# Substitutions in an antibody Fv directed at a CoA-binding protein

The target was a CoA-binding protein from the FCB group.

Target sequence: MNLSKYQNESVIRRLLNESKTIAVYGASNKIWRTSHNICKFLLEVGYEMIPVNPKYDEVLGVKCYPTLSDIETQIDIVDVFRHPSEVIPIAEEAVQIGAKSIWFQESVINEAAAEIASSCGLDVIMDRCILKEYNFLIN

Starting Fv, with heavy (HC) and light (LC) chains each numbered sequentially: VH: EVQLQESGPGLVKPGGSLSLSCAASGFTFSKNDMSWVRQTPERGLEWVAYIGDGGGPTYAPSTVKGRFTVSRDNAKNTLYLQMNSLTSEDTAVYYCAAIGEGARLRLDYWGQGTLVTVSS VL: DIQMTQSPASLSASVGDRVTITCRASENVKKHLAWYQQKPGKSPKLLVYNADSLEEGVPSRFSGSGSGTDFSLTISSLQPEDFATYYCQHNYYLPLTFGSGTKLEIK

Modelled complex:
Amino acid sequence: MNLSKYQNESVIRRLLNESKTIAVYGASNKIWRTSHNICKFLLEVGYEMIPVNPKYDEVLGVKCYPTLSDIETQIDIVDVFRHPSEVIPIAEEAVQIGAKSIWFQESVINEAAAEIASSCGLDVIMDRCILKEYNFLIN
Amino acid sequence: EVQLQESGPGLVKPGGSLSLSCAASGFTFSKNDMSWVRQTPERGLEWVAYIGDGGGPTYAPSTVKGRFTVSRDNAKNTLYLQMNSLTSEDTAVYYCAAIGEGARLRLDYWGQGTLVTVSS
Amino acid sequence: DIQMTQSPASLSASVGDRVTITCRASENVKKHLAWYQQKPGKSPKLLVYNADSLEEGVPSRFSGSGSGTDFSLTISSLQPEDFATYYCQHNYYLPLTFGSGTKLEIK
């Protein structure tokens, strides 16, 4: 598999500069989880962070939605914190709600899920930490 | 004032192709997802294309997938629909529609419609 | 795909009447439901979004209600300019689908 096709710096820079809304699939209220720290980071740098997890009613004071389809607003990035075996349905849902891009976090590698999204015209980032990329490319 | 104005020829033969355009004014076109919707008296309203505000993603229902292609030129504030392999079942009034800024999949603004007739 | 079943297909009523039009989705669409008004020879116009929110400029005699699978549009005191066809549409996920319409005729 050629991961570099999902790690293009110009695409990453554009997504980070132009996106407003980021849905965090797998957001958590457990403060030791990476997804919690990423949610906090996204709020701190000024994105509209929308947590998605059926377990919670809110995360970091923001309303949490059970599914992507429940979100009422346009979604620029679907940021995925789930095991690679679980992400195909997430990619399918991101396509169905008209999300602009899907971002699979570090170690979340599934080429079939990436292909589902990219074949419908979504931008796809895979196996990259959105926080690390932001700090490296934006500030 | 939001305005959407469809244009394009009205008549084509079966098997033919037709390109529709929609000129937008009165809003920031590049911040709105767009759709095409068609209407006949017999079948009512049918959604036929969706395109994201940056030109992607794109989506079409199975009835037209592979035959209809939606595109946009944000520099010209123009939405396009390329229709190929047309049949008499594609005869309809075609509307350009805008999804309000920040809204998801809701058709806030509609053009006046343009009649497409597919007939020998 | 989600199918939208709309009833009645047509309805006659007098000015001043209270009118209710219904819409059923084949799946739970939560509150992702819109209502459109279309006058003869004109394009559809958004009336209600999110099941019960009125679009700006829509008269307060219009109201939407419901969630899940069952929705309604009510006109509390029918006016002559309300002669139109009304359509529901879900916006829960693609593909978007519409009800078949309710033609409202004024007696």

All structures and binding changes were computed predictions, not measurements.

## Design 1: HC Y50D

HC Y50, in CDR-H2, lay against target G98 and hydrogen-bonded to its backbone. Relative to the starting design, the first incumbent, Y50D made the Fv a far poorer predicted binder. The variant could not be placed reliably on the target. Aspartate was probably too short to replace the ring and its hydroxyl.

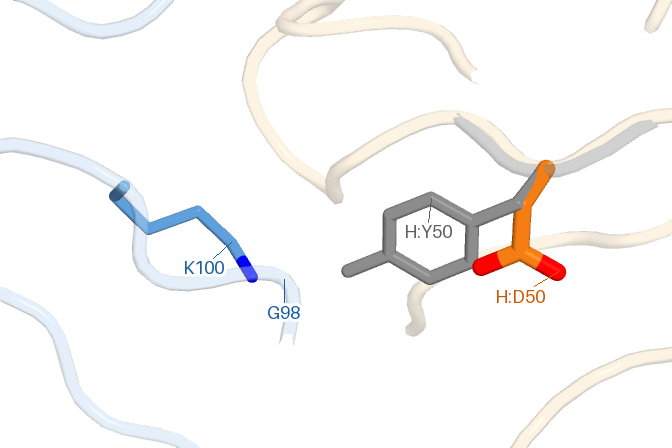
HC Y50D overlaid on the earlier pose near target G98 and K100, with the old side chain gray, the new one orange and target residues blue. The close-ups each come from a single predicted structure, whose polar contacts are dashed; only those that persist from model to model count as bonds in the text.

## Design 2: LC L94E

LC L94, in CDR-L3, rested on target Q96 and made two hydrogen bonds to it through its own backbone. In terms of predicted binding, L94E was a large step backward. No dependable complex emerged. Glutamate retains the backbone groups, so the likelier problem was a charge in a partly buried position.

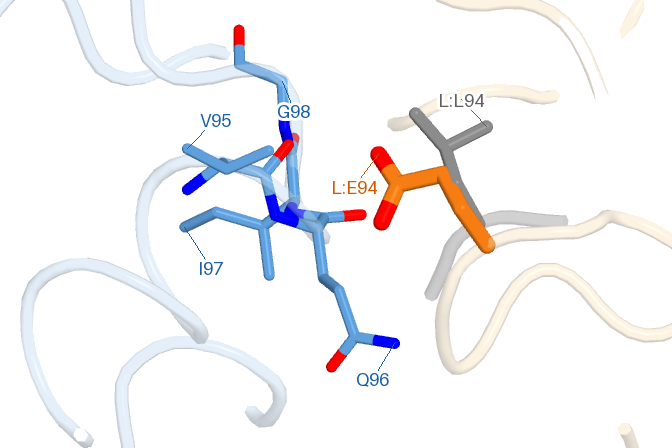
LC L94E overlaid on the earlier pose near target V95, Q96, I97 and G98.

## Design 3: LC K31N

LC K31, in CDR-L1, had no lasting contact with the target. With K31N, predicted affinity rose, and this design became the incumbent. The asparagine hydrogen-bonded to target E72, suggesting that a short amide met this residue more readily than a long, flexible lysine.

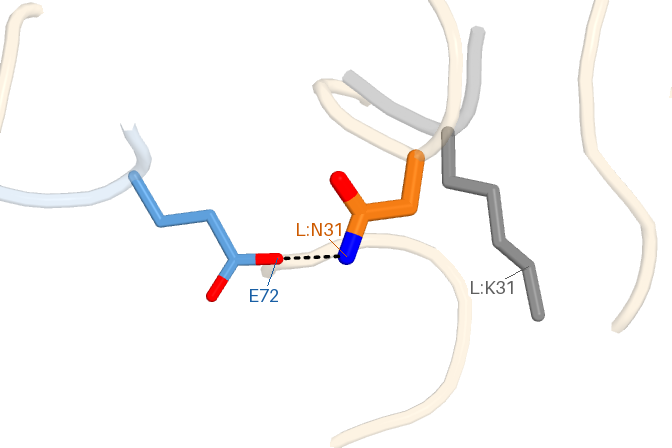
LC K31N beside target E72.

## Design 4: HC D53W + P57D + T58Y + G102L

HC D53 formed a salt bridge with target K100, and HC P57 nestled against target K100, G121 and L122. HC T58 and G102 made main-chain hydrogen bonds with target C120 and Q74, respectively. Together, the substitutions made the Fv a much poorer predicted binder than the incumbent, and its placement became uncertain. Losing the salt bridge and the proline's packing may have contributed, but no substitution was tested alone.

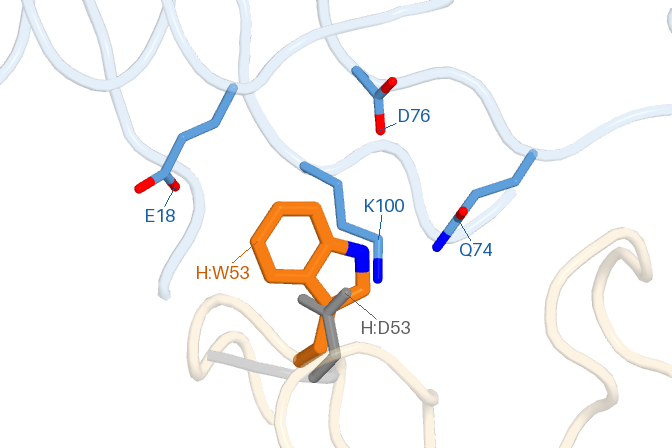
HC D53W overlaid on the earlier pose near target E18, Q74, D76 and K100.

## Design 5: HC G54Q

HC G54, in CDR-H2, made no persistent target contact. For predicted binding, G54Q was neither a gain nor a loss, and the incumbent stood. The glutamine found no partner either, presumably because it lay outside the interface.

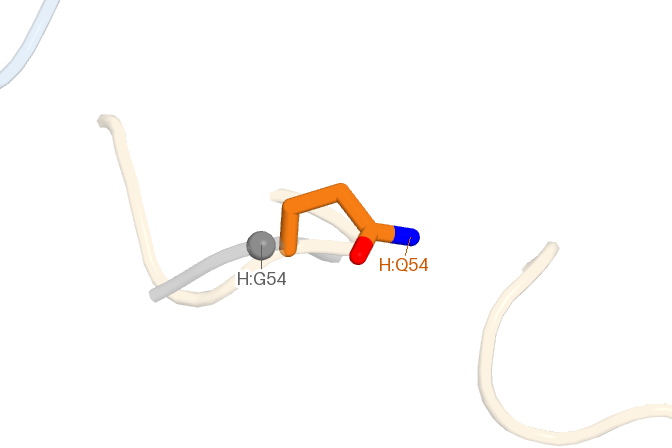
HC G54Q, with no target residue close enough to draw.

## Design 6: LC H32V

LC H32, in CDR-L1, hydrogen-bonded to the backbone of target S69 and D70 and leaned on target E72. With H32V, predicted affinity fell sharply, and no binding mode was well defined. Valine's side chain cannot form hydrogen bonds and probably left the target backbone without a partner.

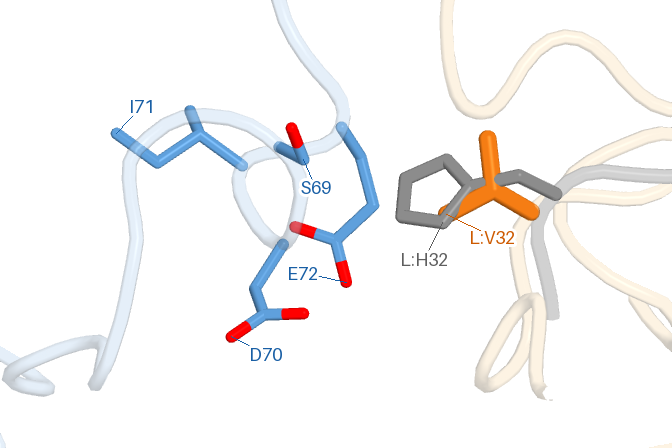
LC H32V near target S69, D70, I71 and E72.

## Design 7: HC Y59Q + HC G102N + LC E55Q + LC L94W

HC Y59 contacted target V95, HC G102 and LC L94 held their backbone bonds to target Q74 and Q96, and LC E55 had no regular partner. The combination made the Fv a better predicted binder and became the incumbent.

LC W94 kept the Q96 interactions, added a hydrogen bond to the target V95 backbone and covered target G98. HC N102 preserved the Q74 bond and reached target T73, whereas HC Q59 only grazed target V95 and C120, and LC Q55 remained unengaged. HC R104 gained contact with target E72, and LC K30 a hydrogen bond to target S69. Meanwhile, HC Y50, T58 and L105 loosened their hold on target G98, C120 and I97, respectively. The indole's broad surface and NH donor offered a plausible explanation, but its contribution was not isolated.

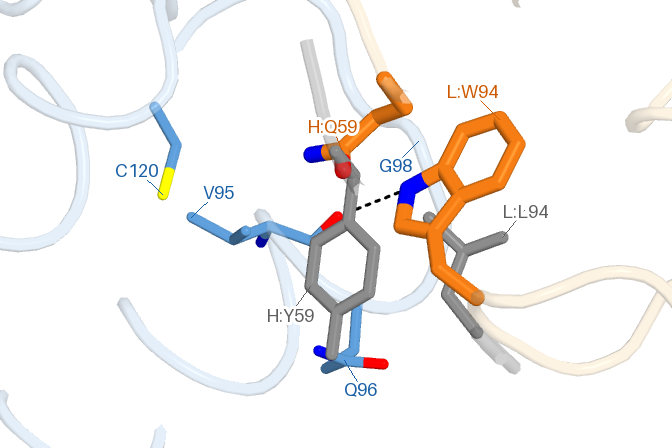
LC L94W and HC Y59Q near target V95, Q96, G98 and C120.

## Design 8: HC Y50K + HC G52D + HC P57R + LC K30L

HC Y50 now only skimmed target Q74, G98 and K100, and HC G52 brushed target K100. HC P57 retained its packing, while LC K30 hydrogen-bonded to target S69 and formed a salt bridge with target D70. In predicted binding, this set was a major step backward from the incumbent, leaving no credible pose. Two new positive charges near target K100 and the loss of the D70 salt bridge were possible causes that could not be separated.

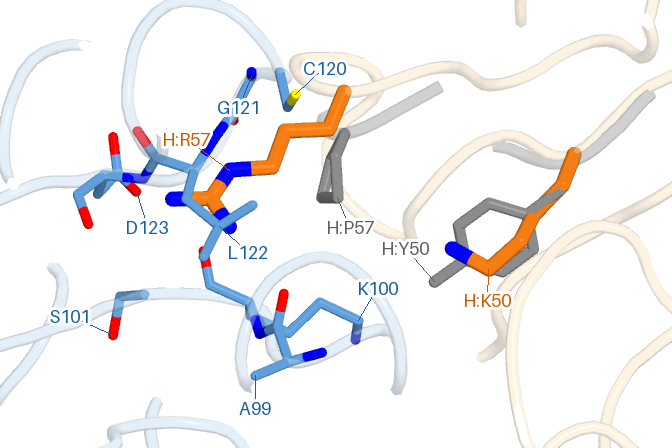
HC P57R and Y50K overlaid on the earlier pose near target A99 to S101 and C120 to D123.

## Design 9: HC L105N

HC L105, in CDR-H3, touched target I97 only lightly. With L105N, predicted affinity dropped steeply. The asparagine kept that marginal contact, while HC N102 lost its contact with target T73. Such small changes hardly explained the result; leucine may have supported the loop's shape.

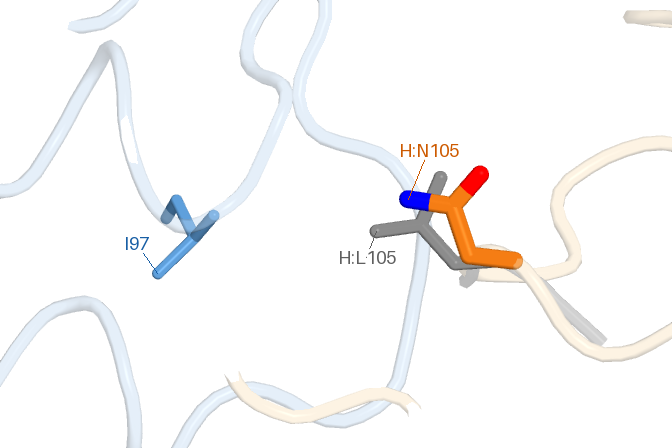
HC L105N beside target I97.

## Design 10: HC R104V

HC R104, in CDR-H3, hydrogen-bonded to the backbone of target S69 and I71 and lay along target E72, T73 and I97. Relative to the incumbent, R104V made the Fv a far poorer predicted binder, with no trustworthy docked arrangement. Valine lacks both the reach and the guanidinium donors that apparently anchored this loop.

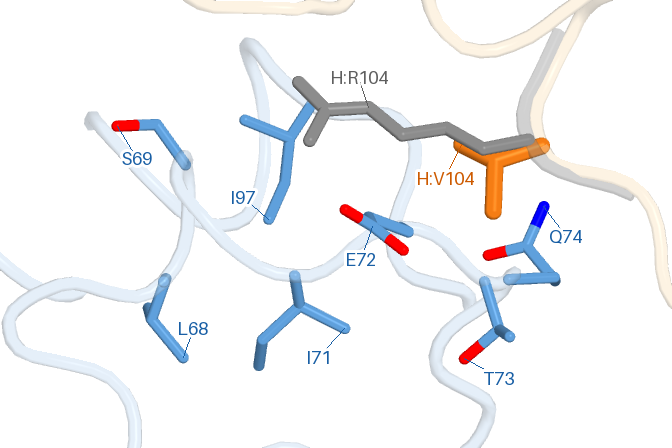
HC R104V overlaid on the earlier pose near target L68, S69, I71 to Q74 and I97.

## Design 11: LC Y93K

LC Y93, in CDR-L3, rested against target Q96. In terms of predicted binding, Y93K was an improvement, and it became the incumbent. Lysine kept the Q96 contact, but the HC N102 contact with target T73, the LC K30 bond to target S69 and one LC W94 bond to target Q96 disappeared. The contacts did not explain the gain, although a positive charge may have suited the acidic target surface nearby.

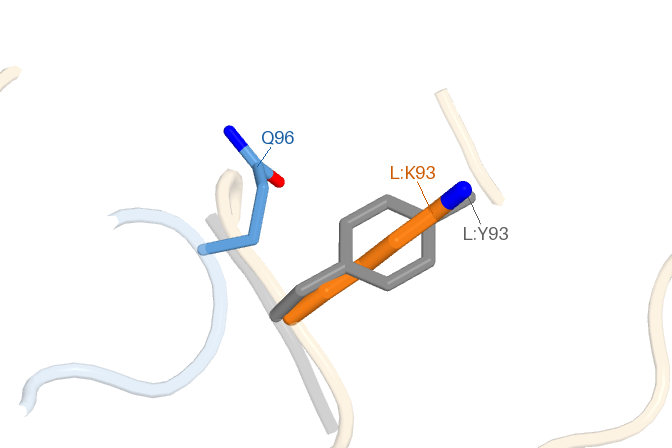
LC Y93K beside target Q96.

## Design 12: HC A103Y

HC A103, in CDR-H3, made only glancing contact with target Q74. With A103Y, predicted affinity declined greatly. Tyrosine engaged Q74 no further, and HC R104 lost its packing against target E72. The bulky ring may have disturbed its arginine neighbor.

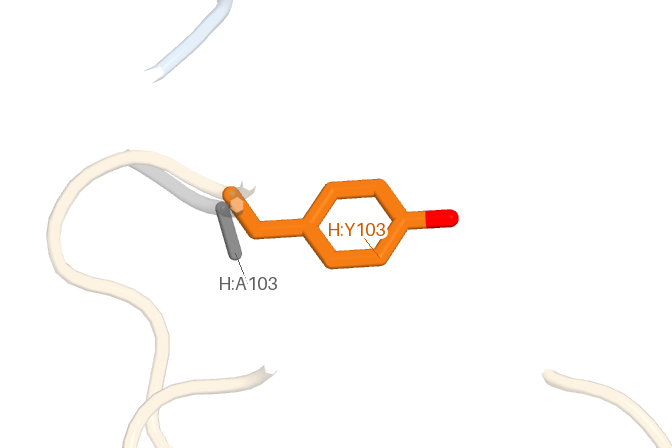
HC A103Y, with no target residue close enough to draw.

## Design 13: HC P57I + LC K30Y + LC K93V + LC W94H

HC P57 sat against target K100, G121 and L122, and LC K30 paired with target D70. LC K93 touched target Q96, while LC W94 spanned target V95, Q96 and G98. These substitutions made the Fv a much poorer predicted binder than the incumbent, and its position was unresolved. Removing a salt bridge and shrinking the ring at LC 94 may have mattered, but individual effects remained unknown.

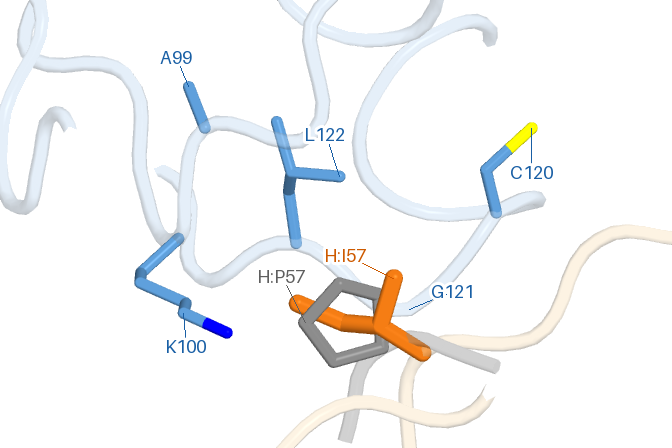
HC P57I near target A99, K100, C120, G121 and L122.

## Design 14: LC H32D

LC H32 hydrogen-bonded to the target S69 backbone and lay against target E72. For predicted binding, H32D was a large step backward, and no convincing complex formed. Like valine, aspartate lacks the ring and its donor, and its charge may also have repelled target D70 and E72.

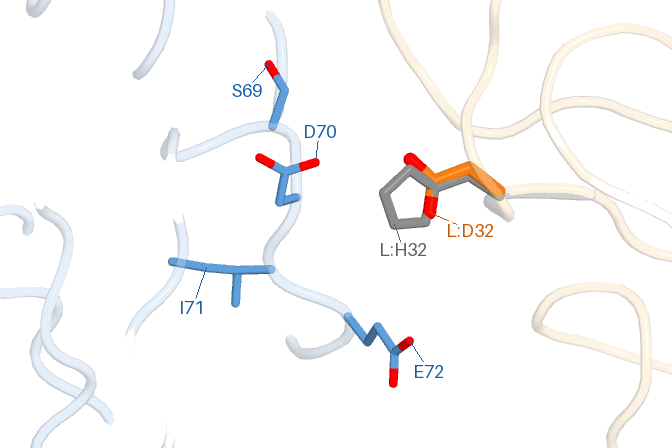
LC H32D overlaid on the earlier pose near target S69, D70, I71 and E72.

## The final design and the target's preferences

Design 11 was the best overall, carrying HC Y59Q + G102N and LC K31N + E55Q + Y93K + L94W. It was predicted to bind far better than the starting Fv, with a confidently modelled interface.

Final sequence: VH: EVQLQESGPGLVKPGGSLSLSCAASGFTFSKNDMSWVRQTPERGLEWVAYIGDGGGPTQAPSTVKGRFTVSRDNAKNTLYLQMNSLTSEDTAVYYCAAIGENARLRLDYWGQGTLVTVSS VL: DIQMTQSPASLSASVGDRVTITCRASENVKNHLAWYQQKPGKSPKLLVYNADSLQEGVPSRFSGSGSGTDFSLTISSLQPEDFATYYCQHNYKWPLTFGSGTKLEIK

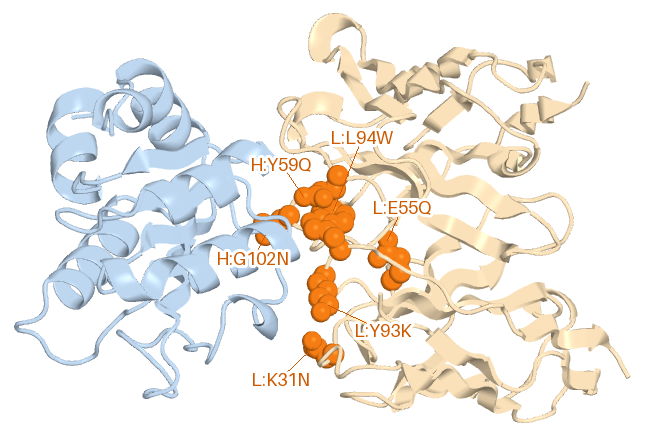
The final complex, with the target pale blue, the binder pale orange and substituted side chains as orange spheres.

Along target S69 to Q74, the predictions favored hydrogen-bond donors and positive charge: arginine at HC 104, histidine at LC 32 and asparagine at LC 31. LC K30, LC Y92 and the backbone of HC 102 completed this patch. Near target V95 to G98, they favored lysine at LC 93 and an uncharged, bulky residue at LC 94. Target K100 was met by the acidic HC D33 and D53, with HC P57 packed alongside, although none of these three was varied alone.

The predictions argued against acidic residues at HC 50, LC 32 and LC 94, and against exchanging the donors at HC 104 or LC 32 for valine. They also favored keeping HC 103 small and HC 105 hydrophobic, even though both made little contact with the target.